Scientist: The site on this coiled-coil protein from Legionella israelensis mixes exposed hydrocarbon and aromatic side chains with acids and bases. How does a 70-residue minibinder cover the greasy parts without stranding a charge?
The target is: MNKKTEPLINLLDADTHDNIIRLQQKLKGLKTEISVKLESLTKEHEEYKYLQQLAEEVDIAIQQIENLMNRPITDDEADTIYNNVPMEEFSKKIANRVKEISRLKEKF
The starting binder is: MKKLTKKERRKAVQKIEKYFNNKGKKMMLKVAKKKYGDSPEVDEFVQEMVDMLILEGLEMILDIAKEENQ

Predicted complex (target, then binder):
Amino acid sequence: MNKKTEPLINLLDADTHDNIIRLQQKLKGLKTEISVKLESLTKEHEEYKYLQQLAEEVDIAIQQIENLMNRPITDDEADTIYNNVPMEEFSKKIANRVKEISRLKEKF
Amino acid sequence: MKKLTKKERRKAVQKIEKYFNNKGKKMMLKVAKKKYGDSPEVDEFVQEMVDMLILEGLEMILDIAKEENQ
């Protein structure tokens, strides 16, 4: 990976960037809490499967943040981004996330 | 191909941020508030999901850029 240019995440608004860094720290803490709870449950418990799935989602999110923090872009890649924002795919991601919220069993 | 200024590149990133913070946030808040009620904790939960969608959008855009510049 060439590191001659700044990562795309650095072009975000400063508040968004800071929120994402704090979110990663929060996710790492949450992963630790889930791991402790899983140690106290049998694999047959209904909460075990839920917590295991949540831990997998948390891991994915942590890795996404790490990947973006360590992926610089070139000027040519930046120009391609300007011309190729895939709004249809973004709408699909929103719809999927709405479905996930609807399926959550956990209370606040 | 014209070289873009940093300001123009930032506009593309801002388009992604605005899309998820406006349309995405509205859609997710509607479902979350219906399910969990209207509270600062629900607002924070939804904002964290919006921030994750921004990350996913950036990752997707980088994948497209990588493929087109190979």

Colleague: We can compare each mutant with the incumbent, the best design so far. All structures and changes in binding here come from computation, not experiment.

Scientist: What does E8→K + Y19→F + E48→D + E68→K do to the binder?

Colleague: Predicted affinity is higher, so this becomes the incumbent. Binder K8 forms a salt bridge with target D79, plausibly suiting that acidic patch better than glutamate. F19 stays against the target's M87, F90 and I94, D48 keeps the bridge to its K26, and K68 additionally reaches its N84. No single mutation can take the credit.

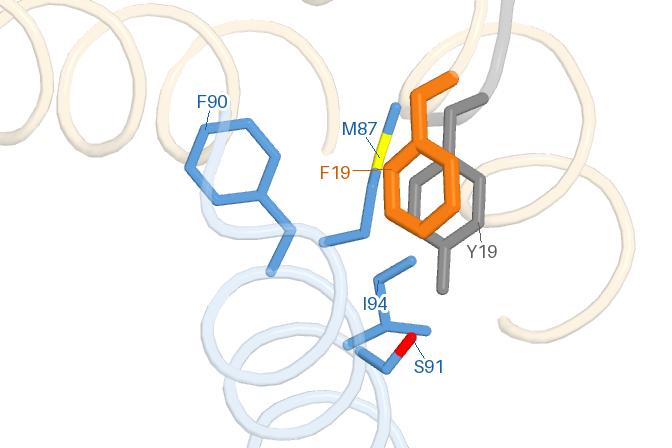
Y19→F beside target M87, F90, S91 and I94, with the old side chain gray, the new one orange and target residues blue. Here and below, any dashes link polar atoms that lie close in one sampled model; the description keeps to bonds found in a majority of the models.

Scientist: And F20→L + E41→V + L55→K + L62→I?

Colleague: Predicted binding is far weaker, with no reliable placement of the binder. Its L55 lies against target I20, I65 and L68 in the incumbent, where a charge would probably be costly. Shrinking binder F20 may also loosen the fit against target F90 and I94.

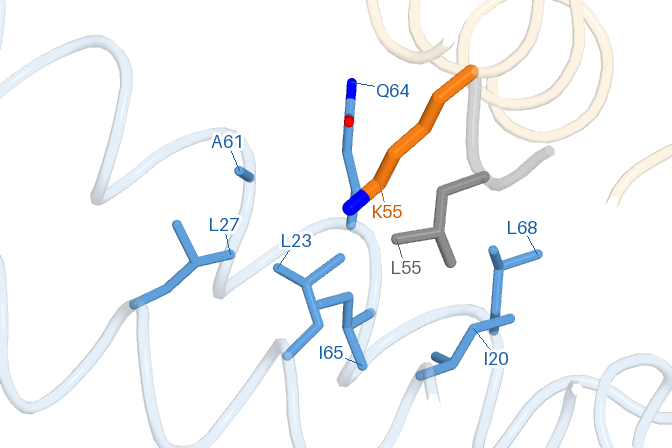
L55→K laid onto the earlier pose, near target I20, L23, I65 and L68.

Scientist: What about Y36→F + M52→E?

Colleague: The pair is superior by the score and is carried forward. Without the hydroxyl, binder F36 adds target L104 to its contacts with E106 and F108. Binder E52 trades packing on target L23 for a salt bridge with R97. Either change could be responsible.

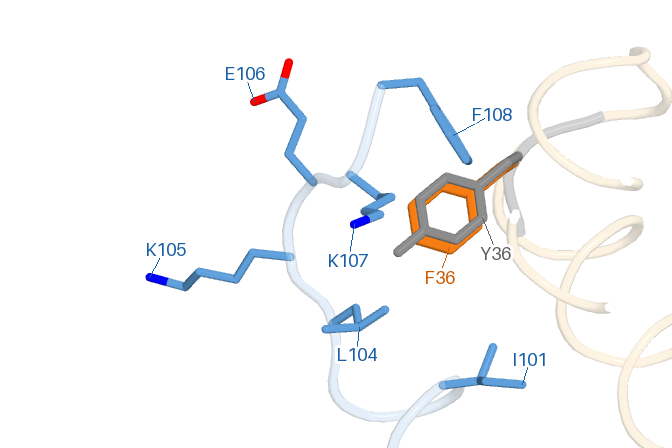
Y36→F beside target L104, E106, K107 and F108.

Scientist: How does K8→M + R10→A + E17→P + L58→M fare?

Colleague: It is predicted to be neutral, so the incumbent stays. The binder loses salt bridges to target D79 and D13, plus E17's hydrogen bonds, while its M58 and Q14 gain contact with target L12. Those polar links may be dispensable, or the gains may offset them.

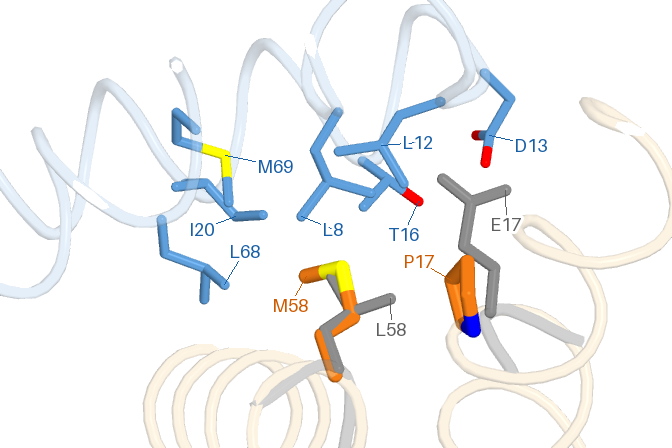
E17→P and L58→M near target L8, L12, D13, T16 and L68.

Scientist: Take R9→Y + F20→L + F36→I + D51→M.

Colleague: Predicted affinity is much lower, and the pose is uncertain. The binder gives up R9's bridges to target E6 and D75, and the rings that meet target F90 and F108. Losing those broad nonpolar surfaces may hurt, but the cause is unresolved.

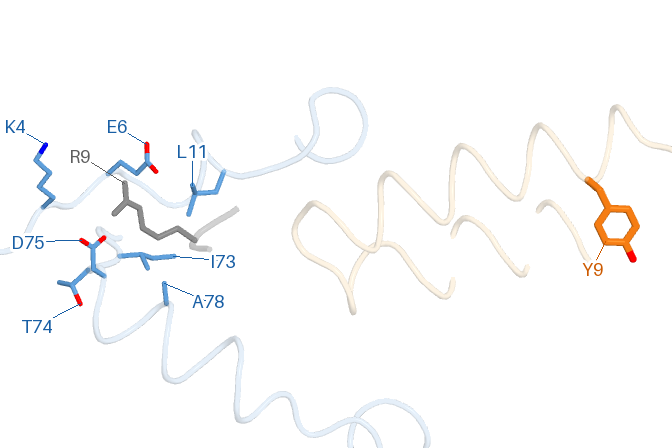
R9→Y superimposed on the earlier pose, near target E6, L11, D75 and A78.

Scientist: What follows from T5→Y + F20→V + D51→V + L55→F?

Colleague: It is far inferior by the score. Binder V20 still touches target F90 but no longer reaches I94. Binder V51 and F55 spread onto target L23 and M69, respectively, so extra hydrophobic contact does not rescue this combination.

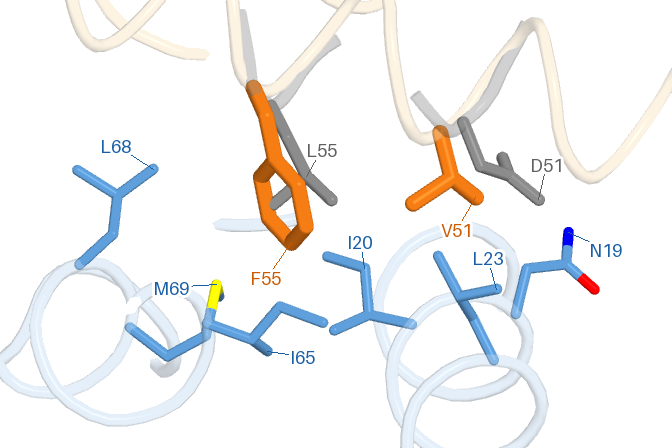
L55→F and D51→V among target N19, I20, L23, I65, L68 and M69.

Scientist: And M49→E + D51→S?

Colleague: These are predicted to be strongly deleterious, and no dependable pose emerges. Binder M49 normally lies against target R97 and I101, and glutamate may suit that isoleucine poorly despite the nearby arginine. Serine also shortens the binder side chain facing target N19.

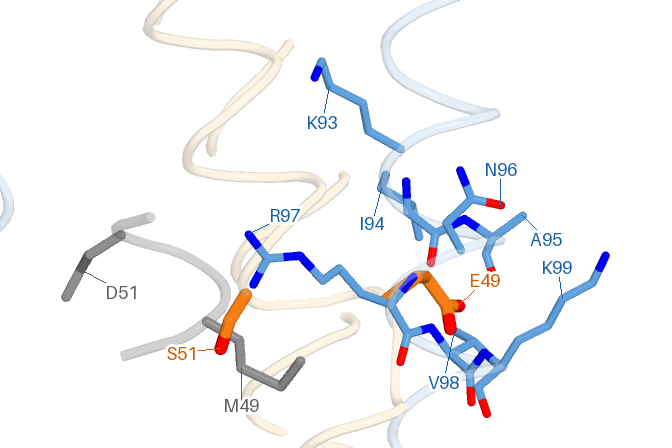
M49→E and D51→S laid onto the earlier pose, with target I94, R97 and V98 drawn.

Scientist: What happens with T5→V + F19→W + E44→G + E52→M?

Colleague: Predicted binding weakens greatly. Binder W19, though larger, loses target M87 and S91. Binder G44 and M52 forfeit salt bridges to target K26 and R97, and methionine's renewed packing on target L23 apparently cannot cover the losses.

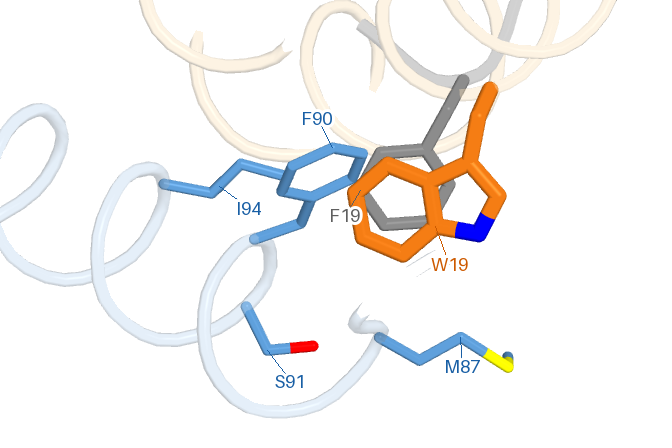
F19→W beside target M87, F90, S91 and I94.

Scientist: How about R9→T + L53→H?

Colleague: Predicted affinity falls sharply, leaving the binding mode unclear. Binder R9's salt bridges go, and a polar ring replaces the leucine lying along target K93, I94 and R97. Histidine may fit poorly against I94 and the carbon chains of those basic residues.

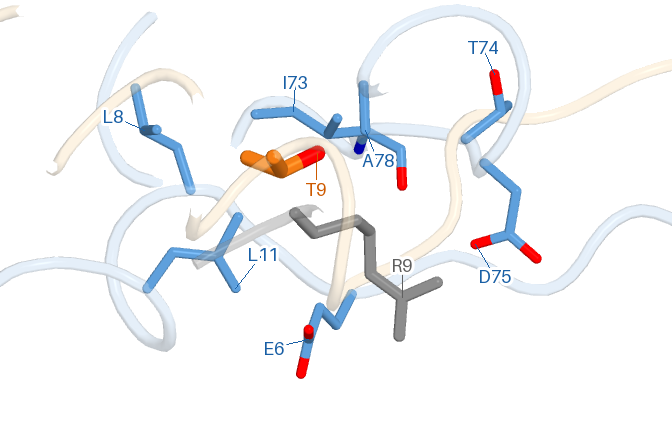
R9→T superimposed on the earlier pose, near target E6, L11, D75 and A78.

Scientist: And T5→S + R9→G + M27→E + I61→G?

Colleague: This is predicted to be beneficial and becomes the incumbent. The contacts explain little: binder S5 leaves target D75, G9 loses its bridges, G61 sheds most of its packing, and E27 still touches target I94. The binder may settle differently, since its I16 gains target V85 and its D51 hydrogen-bonds to target N19. Binder R9 is evidently replaceable, which shifts suspicion for the previous mutant toward L53→H.

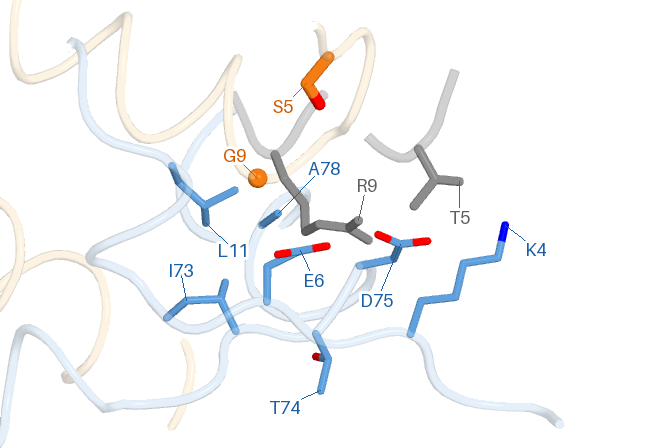
R9→G and T5→S near target E6, L11, D75 and A78.

Scientist: What does I16→V + E17→F + F36→Y + G61→I give?

Colleague: An inferior design by the score. Binder V16 loses target V85, and F17 loses the hydrogen bond to target D13's backbone. Binder Y36 bonds to target E106's backbone but leaves L104. Restoring binder I61 recovers packing on target I81 and P86, without a net benefit.

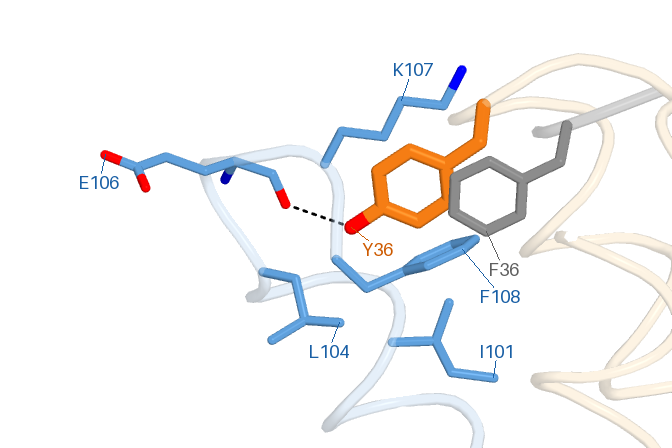
F36→Y beside target L104, E106, K107 and F108.

Scientist: What of K3→L + K8→H?

Colleague: Predicted affinity is about the same, and the incumbent stands. Binder position 3 makes no lasting target contact either way. Binder H8 replaces the salt bridge to target D79 with a hydrogen bond, which seems to serve about as well.

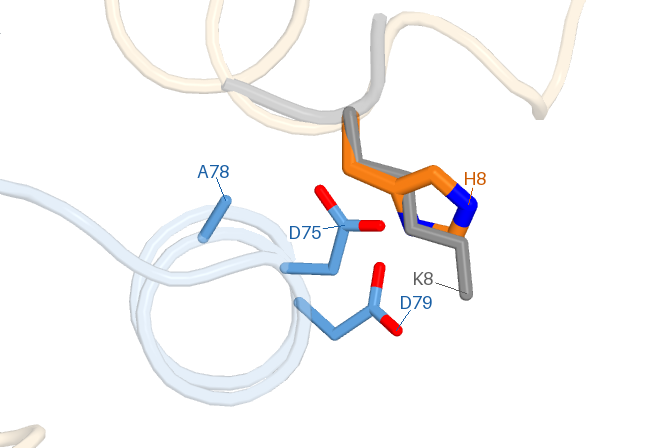
K8→H near target D75, A78 and D79.

Scientist: Consider K8→E + F20→I + I54→T + E67→K.

Colleague: Predicted binding is weaker. Binder E8 leaves target D75 and D79, as charge repulsion would suggest. Binder I20 loses target F90 and I94, and T54 only grazes target T16 and I20. Binder position 67 stays clear of the target.

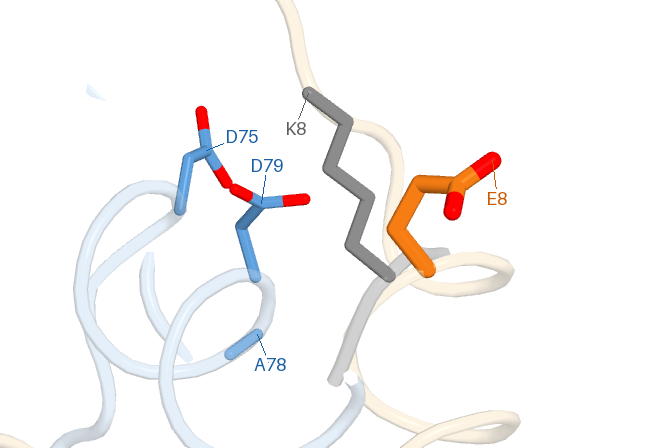
K8→E near target D75, A78 and D79.

Scientist: And K8→R + K15→N + E59→M + G61→W?

Colleague: The set is predicted to be deleterious. Binder R8 keeps the bridge to target D79, but N15 loses lysine's backbone hydrogen bond to target Y82 and its packing on Y82, V85 and M87. Binder M59 and W61 add contacts with target L68 and I81, respectively, though tryptophan's bulk might displace neighbors.

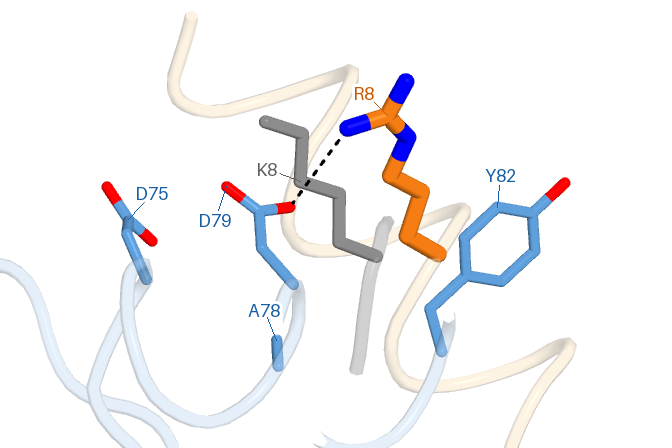
K8→R beside target D75, D79 and Y82.

Scientist: How does A12→P + V13→L compare?

Colleague: It is predicted to be neutral and is not kept. Binder P12 loses target I81 and Y82, while the longer L13 reaches target L8 and I81. The changes may cancel.

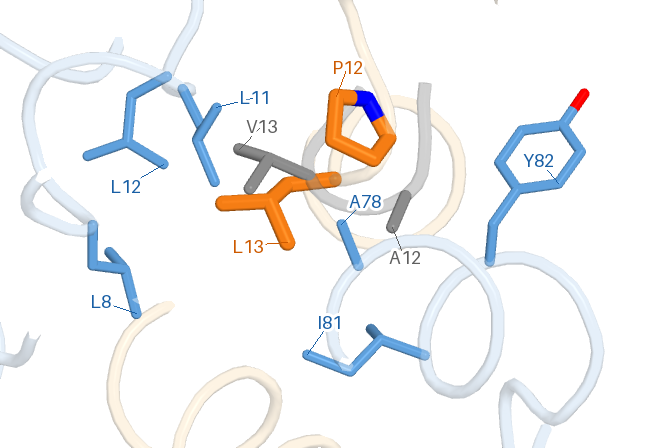
V13→L and A12→P among target L8, L11, L12, A78, I81 and Y82.

Scientist: What about K8→E + G9→R + F20→Y + K35→Y?

Colleague: Predicted affinity is lower. Binder R9 regains a bridge to target D75 and Y20 retains target F90 and I94, but E8 again leaves the acidic patch. Binder Y35 loses backbone hydrogen bonds to target S102 and L104, and binder V42 and F45 lose target F108, suggesting that this end loosens.

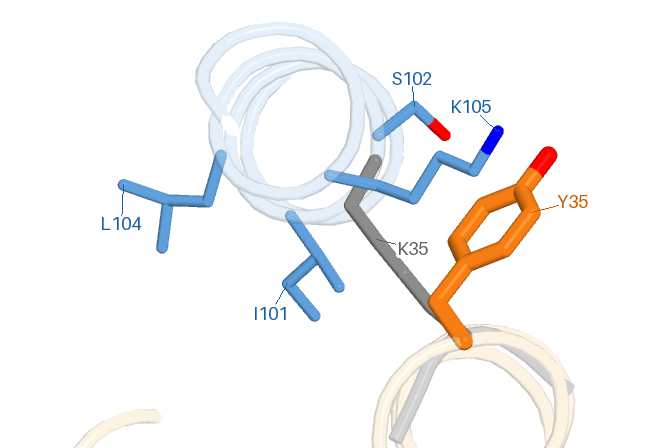
K35→Y beside target S102, L104 and K105.

Scientist: And K7→R + N69→L?

Colleague: The score is essentially level, so the incumbent remains. Binder R7 drops the bridge to target E6, while L69 settles against target D76 and E77. Those acids probably offer leucine little reward.

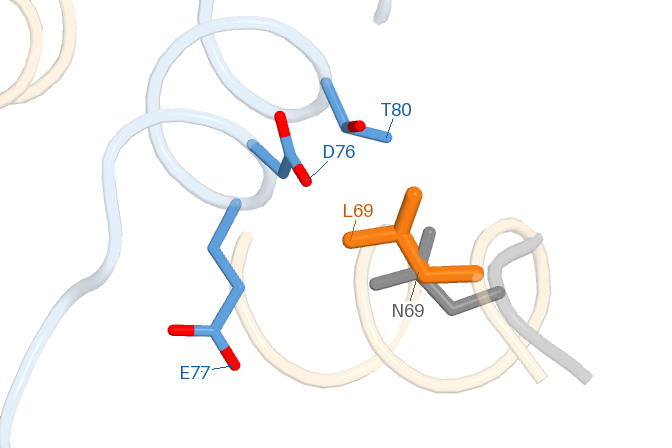
N69→L near target D76, E77 and T80.

Scientist: What does R10→L + K11→L do?

Colleague: Predicted binding scarcely changes, and neither mutation is kept. Binder L10 still touches target L11 but loses the bridge to D13, and binder L11 packs on target Y82 as lysine does. The carbon portions of these side chains may be sufficient.

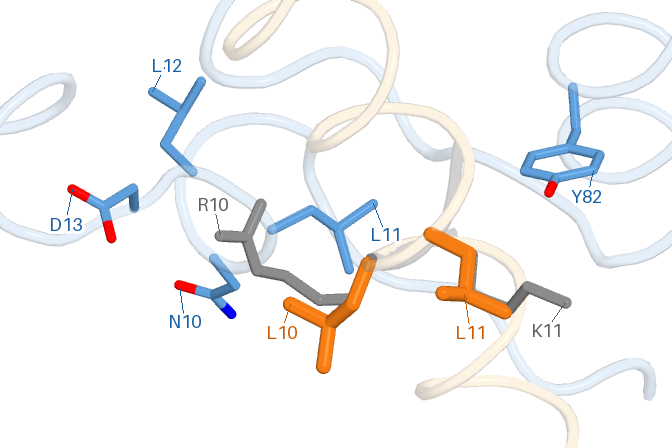
R10→L and K11→L near target L11, D13 and Y82.

Scientist: And E17→F + D48→E?

Colleague: It is much inferior by the score. Binder F17 loses target D13, as does binder R10. Binder E48 keeps its bridge to target K26 but leaves L23. Since proline at 17 appears in a neutral mutant, a poorly accommodated ring is likelier than a lost hydrogen bond alone, although D48→E may contribute.

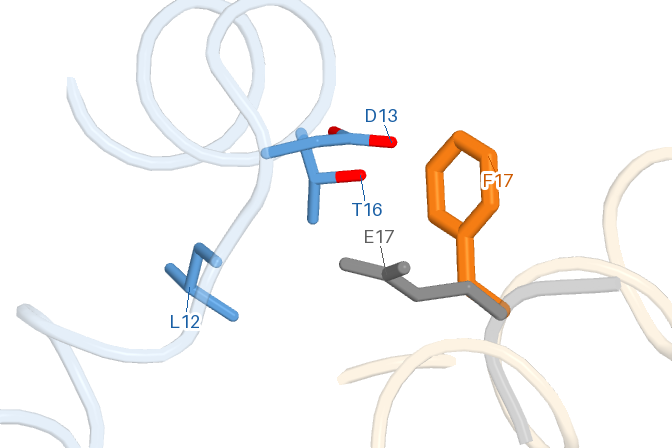
E17→F beside target L12, D13 and T16.

Scientist: Which design is best overall?

Colleague: The incumbent carrying T5→S + E8→K + R9→G + Y19→F + M27→E + Y36→F + E48→D + M52→E + I61→G + E68→K. Its predicted binding is far stronger than the starting binder's, and its interface is modelled with confidence.
Its sequence is: MKKLSKKKGRKAVQKIEKFFNNKGKKEMLKVAKKKFGDSPEVDEFVQDMVDELILEGLEMGLDIAKEKNQ

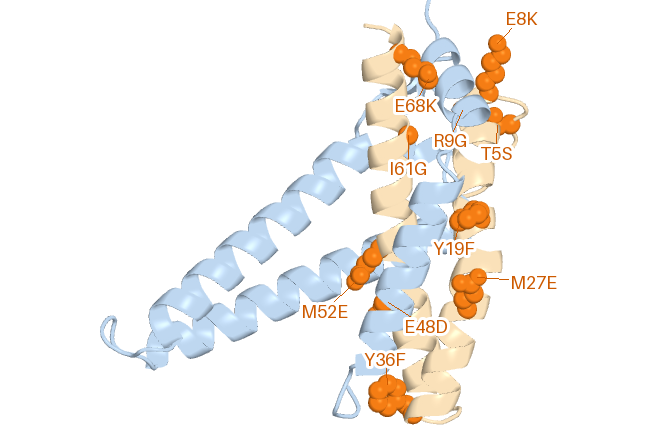
The final complex, with the target pale blue, the binder pale orange and side chains that differ from the start as orange spheres.

Scientist: So what does this target want from a binder?

Colleague: The predictions favor a nonpolar core with matched charges around it, though grouped mutations make each preference an inference. Binder F19 and F20 cover target F90 and I94, while F36 and F45 meet target L104 and F108. Binder M49 and L53 lie along target R97, and L55 covers target I20, I65 and L68.

Among polar positions, they favor binder acids at 44 and 48 for target K26, acids at 52 and 56 for target R97, and D51 beside target N19. Lysines at binder 15 and 35 reach the target's backbone, and lysine or histidine at 8 suits target D79. Binder positions 9 and 61 tolerate glycine.

They argue against an acid at binder position 8, phenylalanine at 17, replacing F20, or putting polar side chains at 49, 53 and 55. Added bulk alone brings no reliable gain in predicted affinity.